Side-chain swaps in a nanobody against Pmob_0702

A binder at this site on Pmob_0702, a UPF0102 protein from Petrotoga mobilis, meets mixed chemistry: nonpolar side chains between a helix and a strand, exposed backbone, and scattered charges. Covering nonpolar surface is generally favorable, but polar groups that lose their water need new partners.

Target sequence: MNTKGKVYEDKAVSFFLNRDYRIIARNFSYRHGEIDIIALKNKILHLIEVKGGKETFGDPAFRVNSRKLKKIMKVGNYFIATHPKLEFDEIQIDVISVTNDGVINYYPAQRL

Starting nanobody: EVQLVESGGGLVKPGGSLRLSCAASGFTLSDYNNAWFRQAPGKEREFVSAIFSDDEIHYVDSVKGRFTISRDNAKNSLYLQMNSLRAEDTAVYYCAAWTWTIPSIKLTKYWGQGTLVTVSS

Every complex here is modeled, so structures and binding outcomes alike are predictions rather than measurements. Numbering runs sequentially along each chain, without an antibody scheme. All swaps are in the binder, and each mutant is compared with the template, the best design so far.

The first mutant is P103D+I105T+L107H, and its predicted hold on the target is neither tighter nor looser. Binder T105 hydrogen-bonds to target E90 and the I91 backbone, while H107 adds packing against target I80 and I91. Position 103 trades packing on target R111 for a backbone hydrogen bond. Binder W100, however, loses its bond to target N77, so gains and losses may cancel. The template stays.

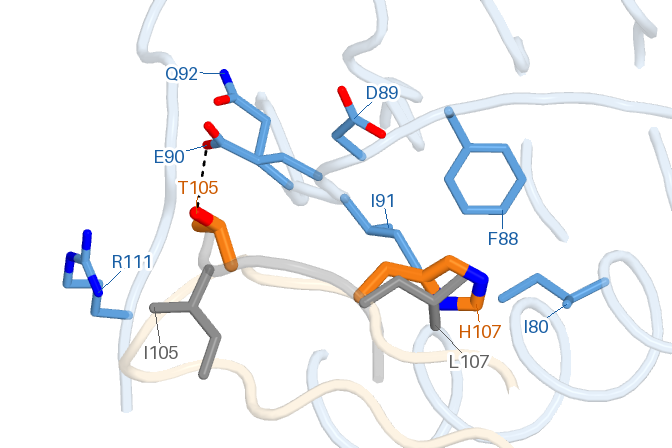
L107H and I105T near target F88, E90 and I91, with old side chains gray, new ones orange and target residues blue. In every panel, a dashed line is a polar contact in that particular model; the discussion ignores those that don't recur across predictions.

H58A appears beneficial to predicted binding. The CDR2 histidine hydrogen-bonds to target Y30 and lies against Y30 and Y78, whereas alanine keeps only the Y78 contact. Giving up a hydrogen bond can evidently be worthwhile, perhaps because the ring crowds the tyrosines or is costly to strip of water. This mutant becomes the template.

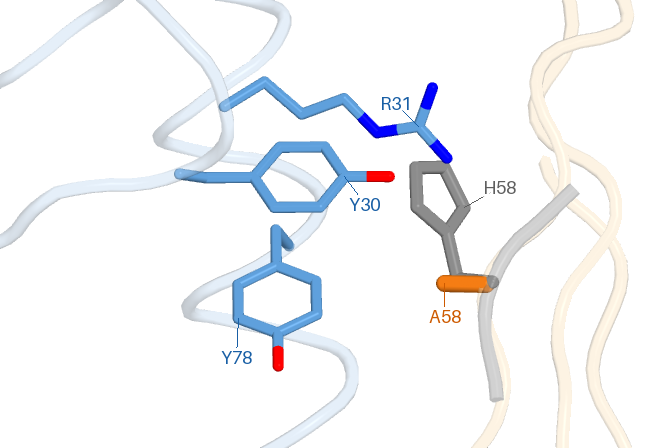
H58A beside target Y30, R31 and Y78.

Modeled next is S104M, which probably impairs binding. Neither the template's serine nor the methionine touches the target consistently, so the contacts offer no explanation. Serine stays.

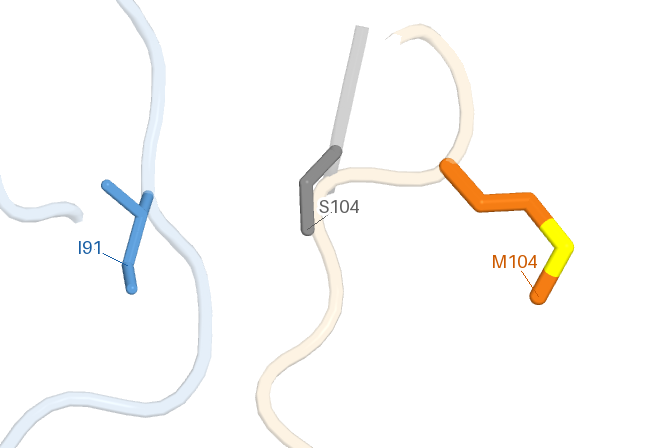
S104M near target I91.

For W100T+I102Y, the prediction is that binding worsens. In CDR3, W100 spans target L47, M73, N77, I80, I91 and I93. Threonine keeps the hydrogen bond to N77 but reaches only that residue and M73. Binder Y102 leaves target M73 and I93 and bonds to the Q110 and R111 backbone. Lost nonpolar coverage is a likely cause, though either swap could be responsible, and neither is kept.

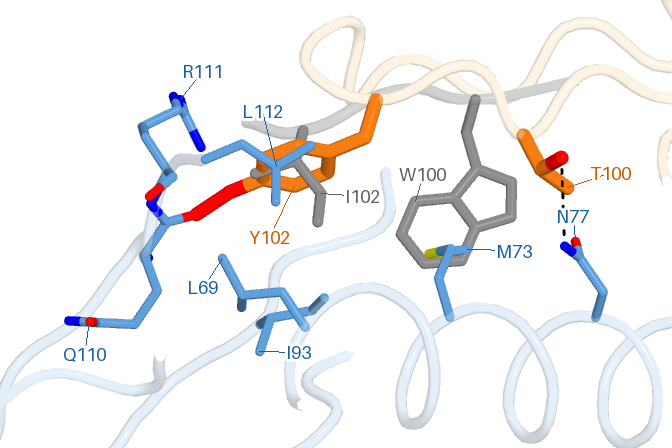
W100T and I102Y among target M73, N77, I93 and R111.

With A58L+W98V+K106H, the predicted hold is far looser. In the template, A58 touches target Y78, W98 bonds to target N77 and covers I80 and A81, and K106 only grazes the surface. The mutant cannot be placed on the target reliably, so crowding at 58 and a gap at 98 are only guesses. The template stands.

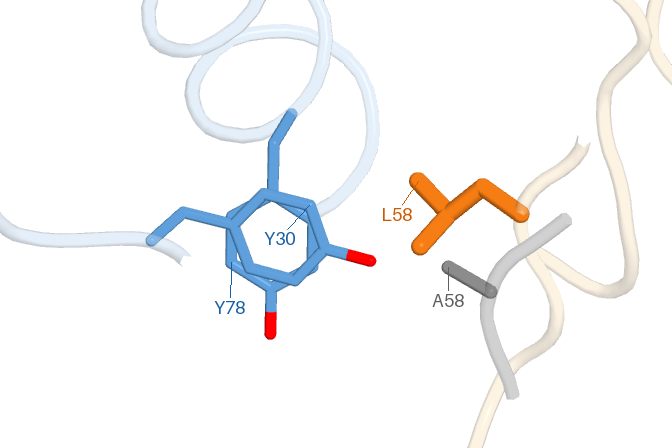
A58L with target Y30 and Y78.

F52Y+I102V+S104T appears strongly detrimental in the model. Binder F52 rests against target Y30, N77, Y78 and A81, but tyrosine retains only N77. Binder V102 still finds nonpolar partners, and T104 gains a hydrogen bond to target Q92. The added hydroxyl at 52 may fit poorly, but its effect is not isolated. All three swaps are dropped.

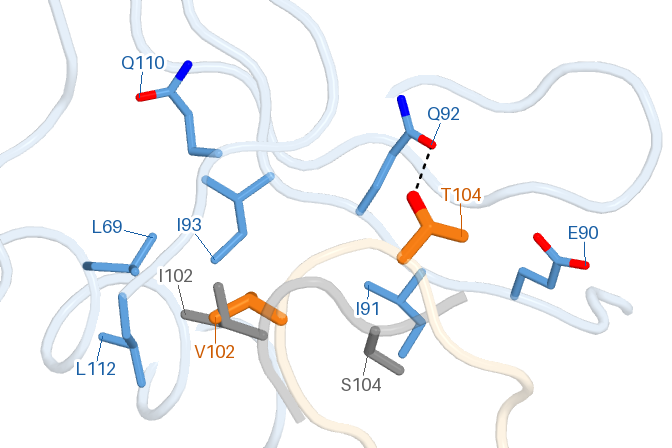
I102V and S104T near target L69, E90, Q92 and I93.

Modeled here is I105N+L107I, which appears to enhance binding slightly. Position 105, previously at the fringe of contact, pairs its backbone with that of target I91. Isoleucine at 107 keeps the backbone bond to target D89 and the F88 contact, exchanging I91 for packing on I80 and D89. Better pairing along the target's strand may explain the gain. Both swaps enter the template.

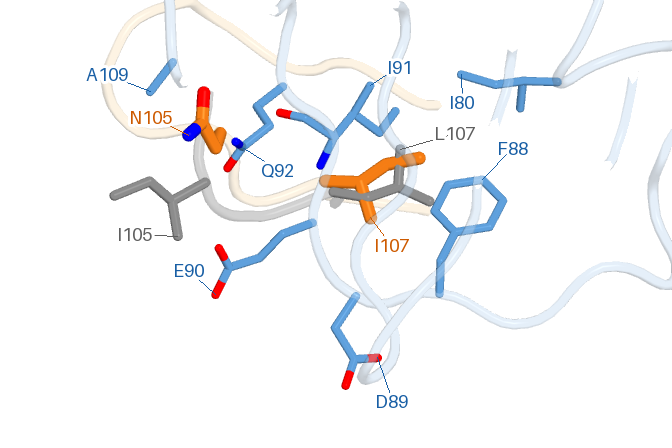
I105N and L107I alongside target I80, F88, D89 and I91.

For E56D+P103E+N105G, predicted binding improves. The shorter acid at 56 keeps its salt bridge to target R31, adds one to K74, and both touches and hydrogen-bonds to Y30. Position 103 gives up its packing on target R111. Glycine at 105 preserves the bond to target I91, which needs no side chain. Aspartate plausibly fits well between the basic residues, but the credit belongs to the trio, which is carried forward.

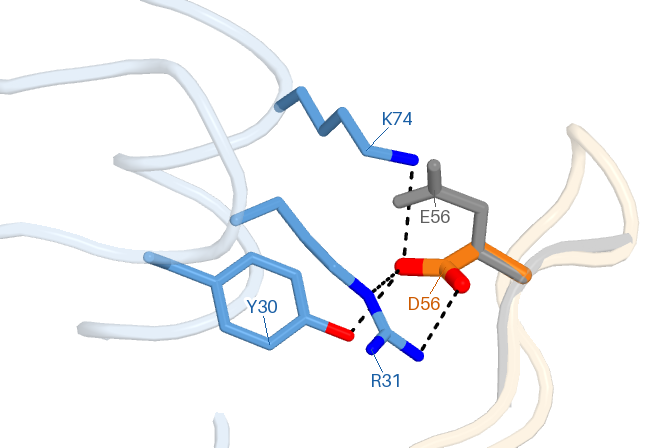
E56D with target Y30, R31 and K74.

The swap I107R leaves the computed hold about as tight as before. Arginine loses target I80 but keeps F88, I91 and the D89 backbone bond, and adds a bond to the F88 backbone. Its hydrocarbon stem may stand in for isoleucine, which the template retains.

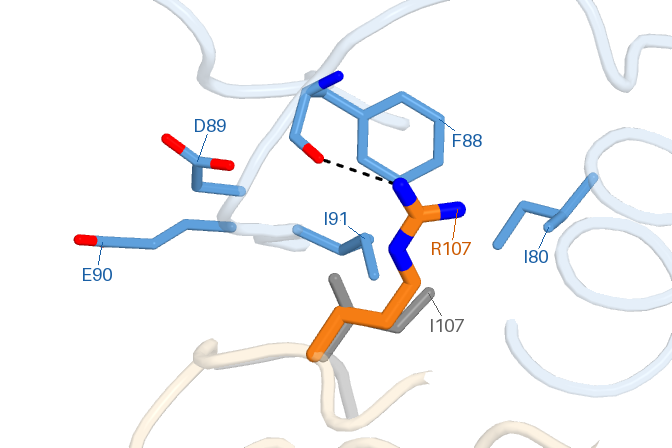
I107R near target I80, F88, D89 and I91.

D54Y appears inconsequential for predicted binding. A salt bridge to target K74 gives way to packing on that lysine and a hydrogen bond to N77, while binder E44 loses target K85. The exchange seems roughly even, and aspartate stays.

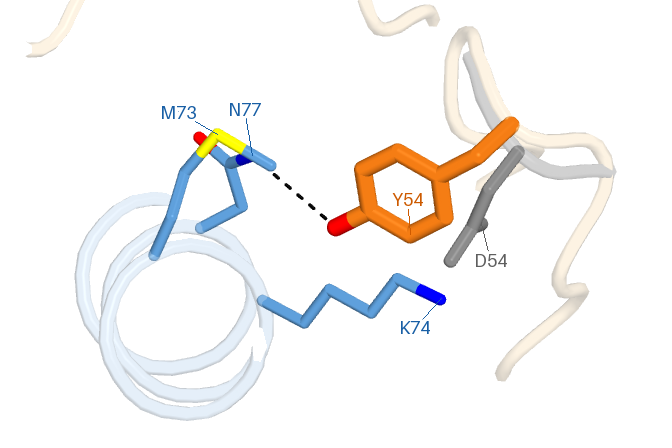
D54Y beside target M73, K74 and N77.

When W98L+K106R is modeled, it appears to impair binding. Leucine keeps target I80 but loses A81 and N77, and it lacks tryptophan's hydrogen-bonding ring nitrogen. Binder W100 also slips off target L47 and I93. Position 106 hardly meets the target either way, so suspicion falls on W98L, without proof. Neither swap is kept.

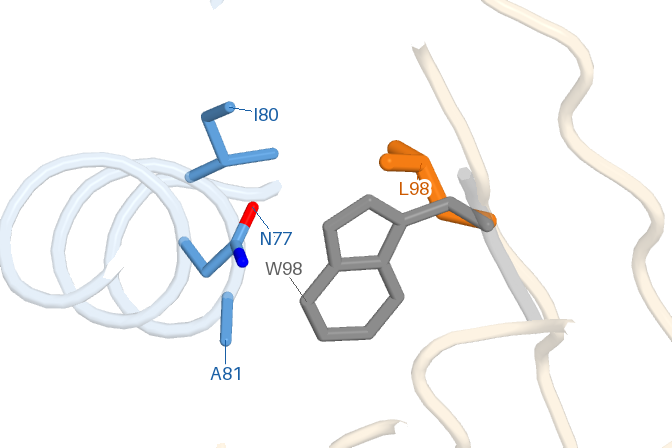
W98L with target N77, I80 and A81.

For F52M+D54E, predicted binding holds steady. Methionine keeps target Y30, N77 and Y78, losing only A81, so a flexible nonpolar chain may substitute for the ring. Binder E54 loses the bridge to target K74 with no evident net cost. The template is unchanged.

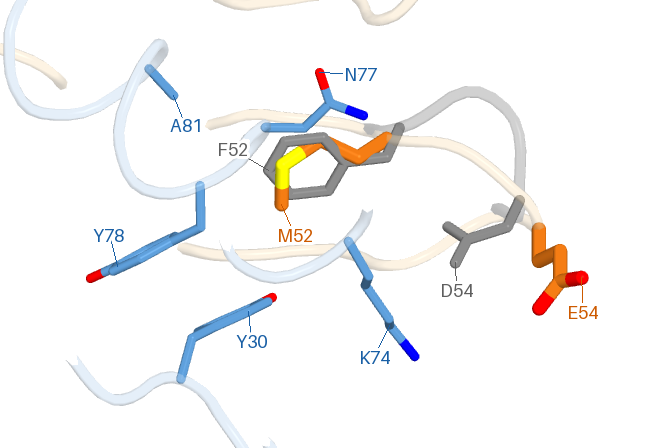
F52M and D54E near target Y30, K74, Y78 and A81.

With D56V, the modeled hold is neither tighter nor looser. Valine lies against target Y30 and R31, giving up the salt bridges and hydrogen bond. Packing may compensate, since charged pairs near water often yield little net gain. Aspartate remains.

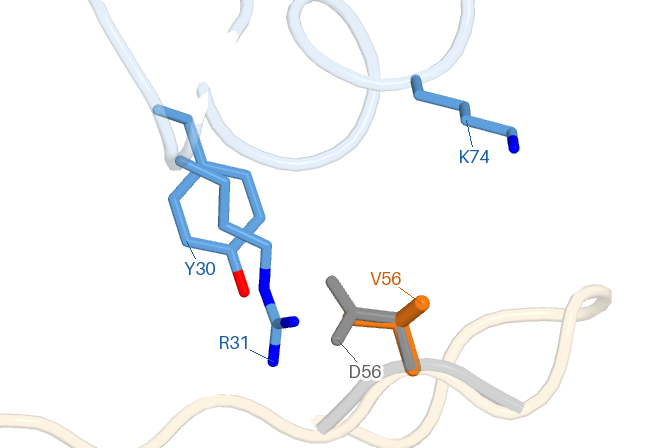
D56V beside target Y30, R31 and K74.

I57W appears to matter little to predicted binding. The backbone bond to target R31 persists and another forms to Y30, while binder D56 and A58 stop packing against that tyrosine. Position 57 seems to work through its backbone, and the template keeps isoleucine.

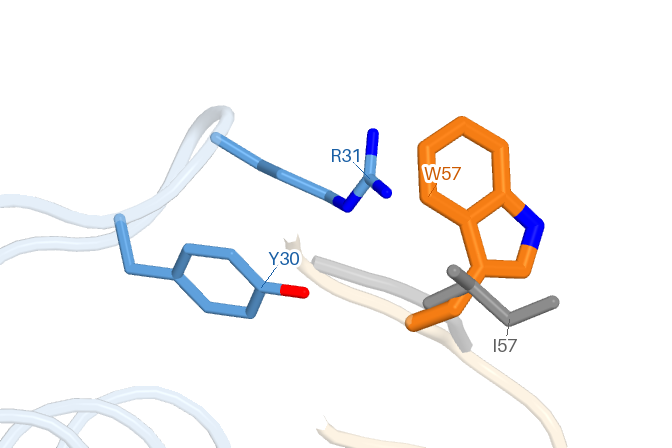
I57W near target Y30 and R31.

The best design overall carries E56D+H58A+P103E+I105G+L107I. It is predicted to bind far better than the start, with a confidently modeled interface.

Final sequence: EVQLVESGGGLVKPGGSLRLSCAASGFTLSDYNNAWFRQAPGKEREFVSAIFSDDDIAYVDSVKGRFTISRDNAKNSLYLQMNSLRAEDTAVYYCAAWTWTIESGKITKYWGQGTLVTVSS

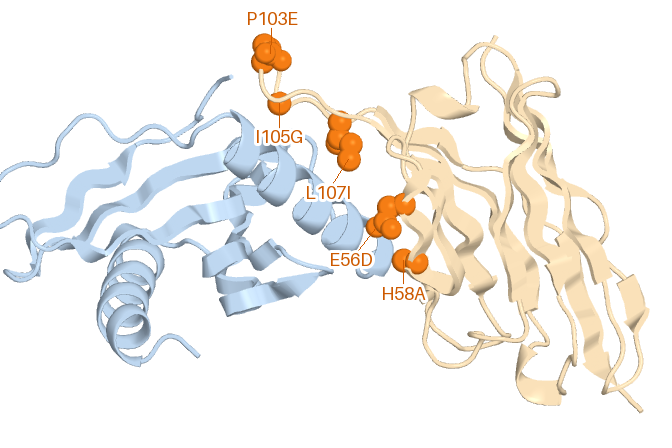
The final complex, with the target pale blue, the binder pale orange and side chains that differ from the start as orange spheres.

The predictions favor large nonpolar side chains in CDR3. Binder W98 and W100 cover the target's helix and neighboring strand residues while hydrogen-bonding to N77, and binder I102 extends the coverage to target L69 and L112. Positions 105 and 107 pair with the target backbone at I91 and D89; glycine suffices at 105, and 107 accepts isoleucine or arginine. Framework F37 and F47, never varied, cover target A81 and its neighbors.

In CDR2, the models favor small alanine over histidine at 58, and phenylalanine or methionine at 52. Acids at 54 and 56 suit target K74 and R31, though uncharged packing at either does about as well. The changes to avoid are shrinking either tryptophan or placing tyrosine at 52, each seen only alongside other swaps, and probably methionine at 104.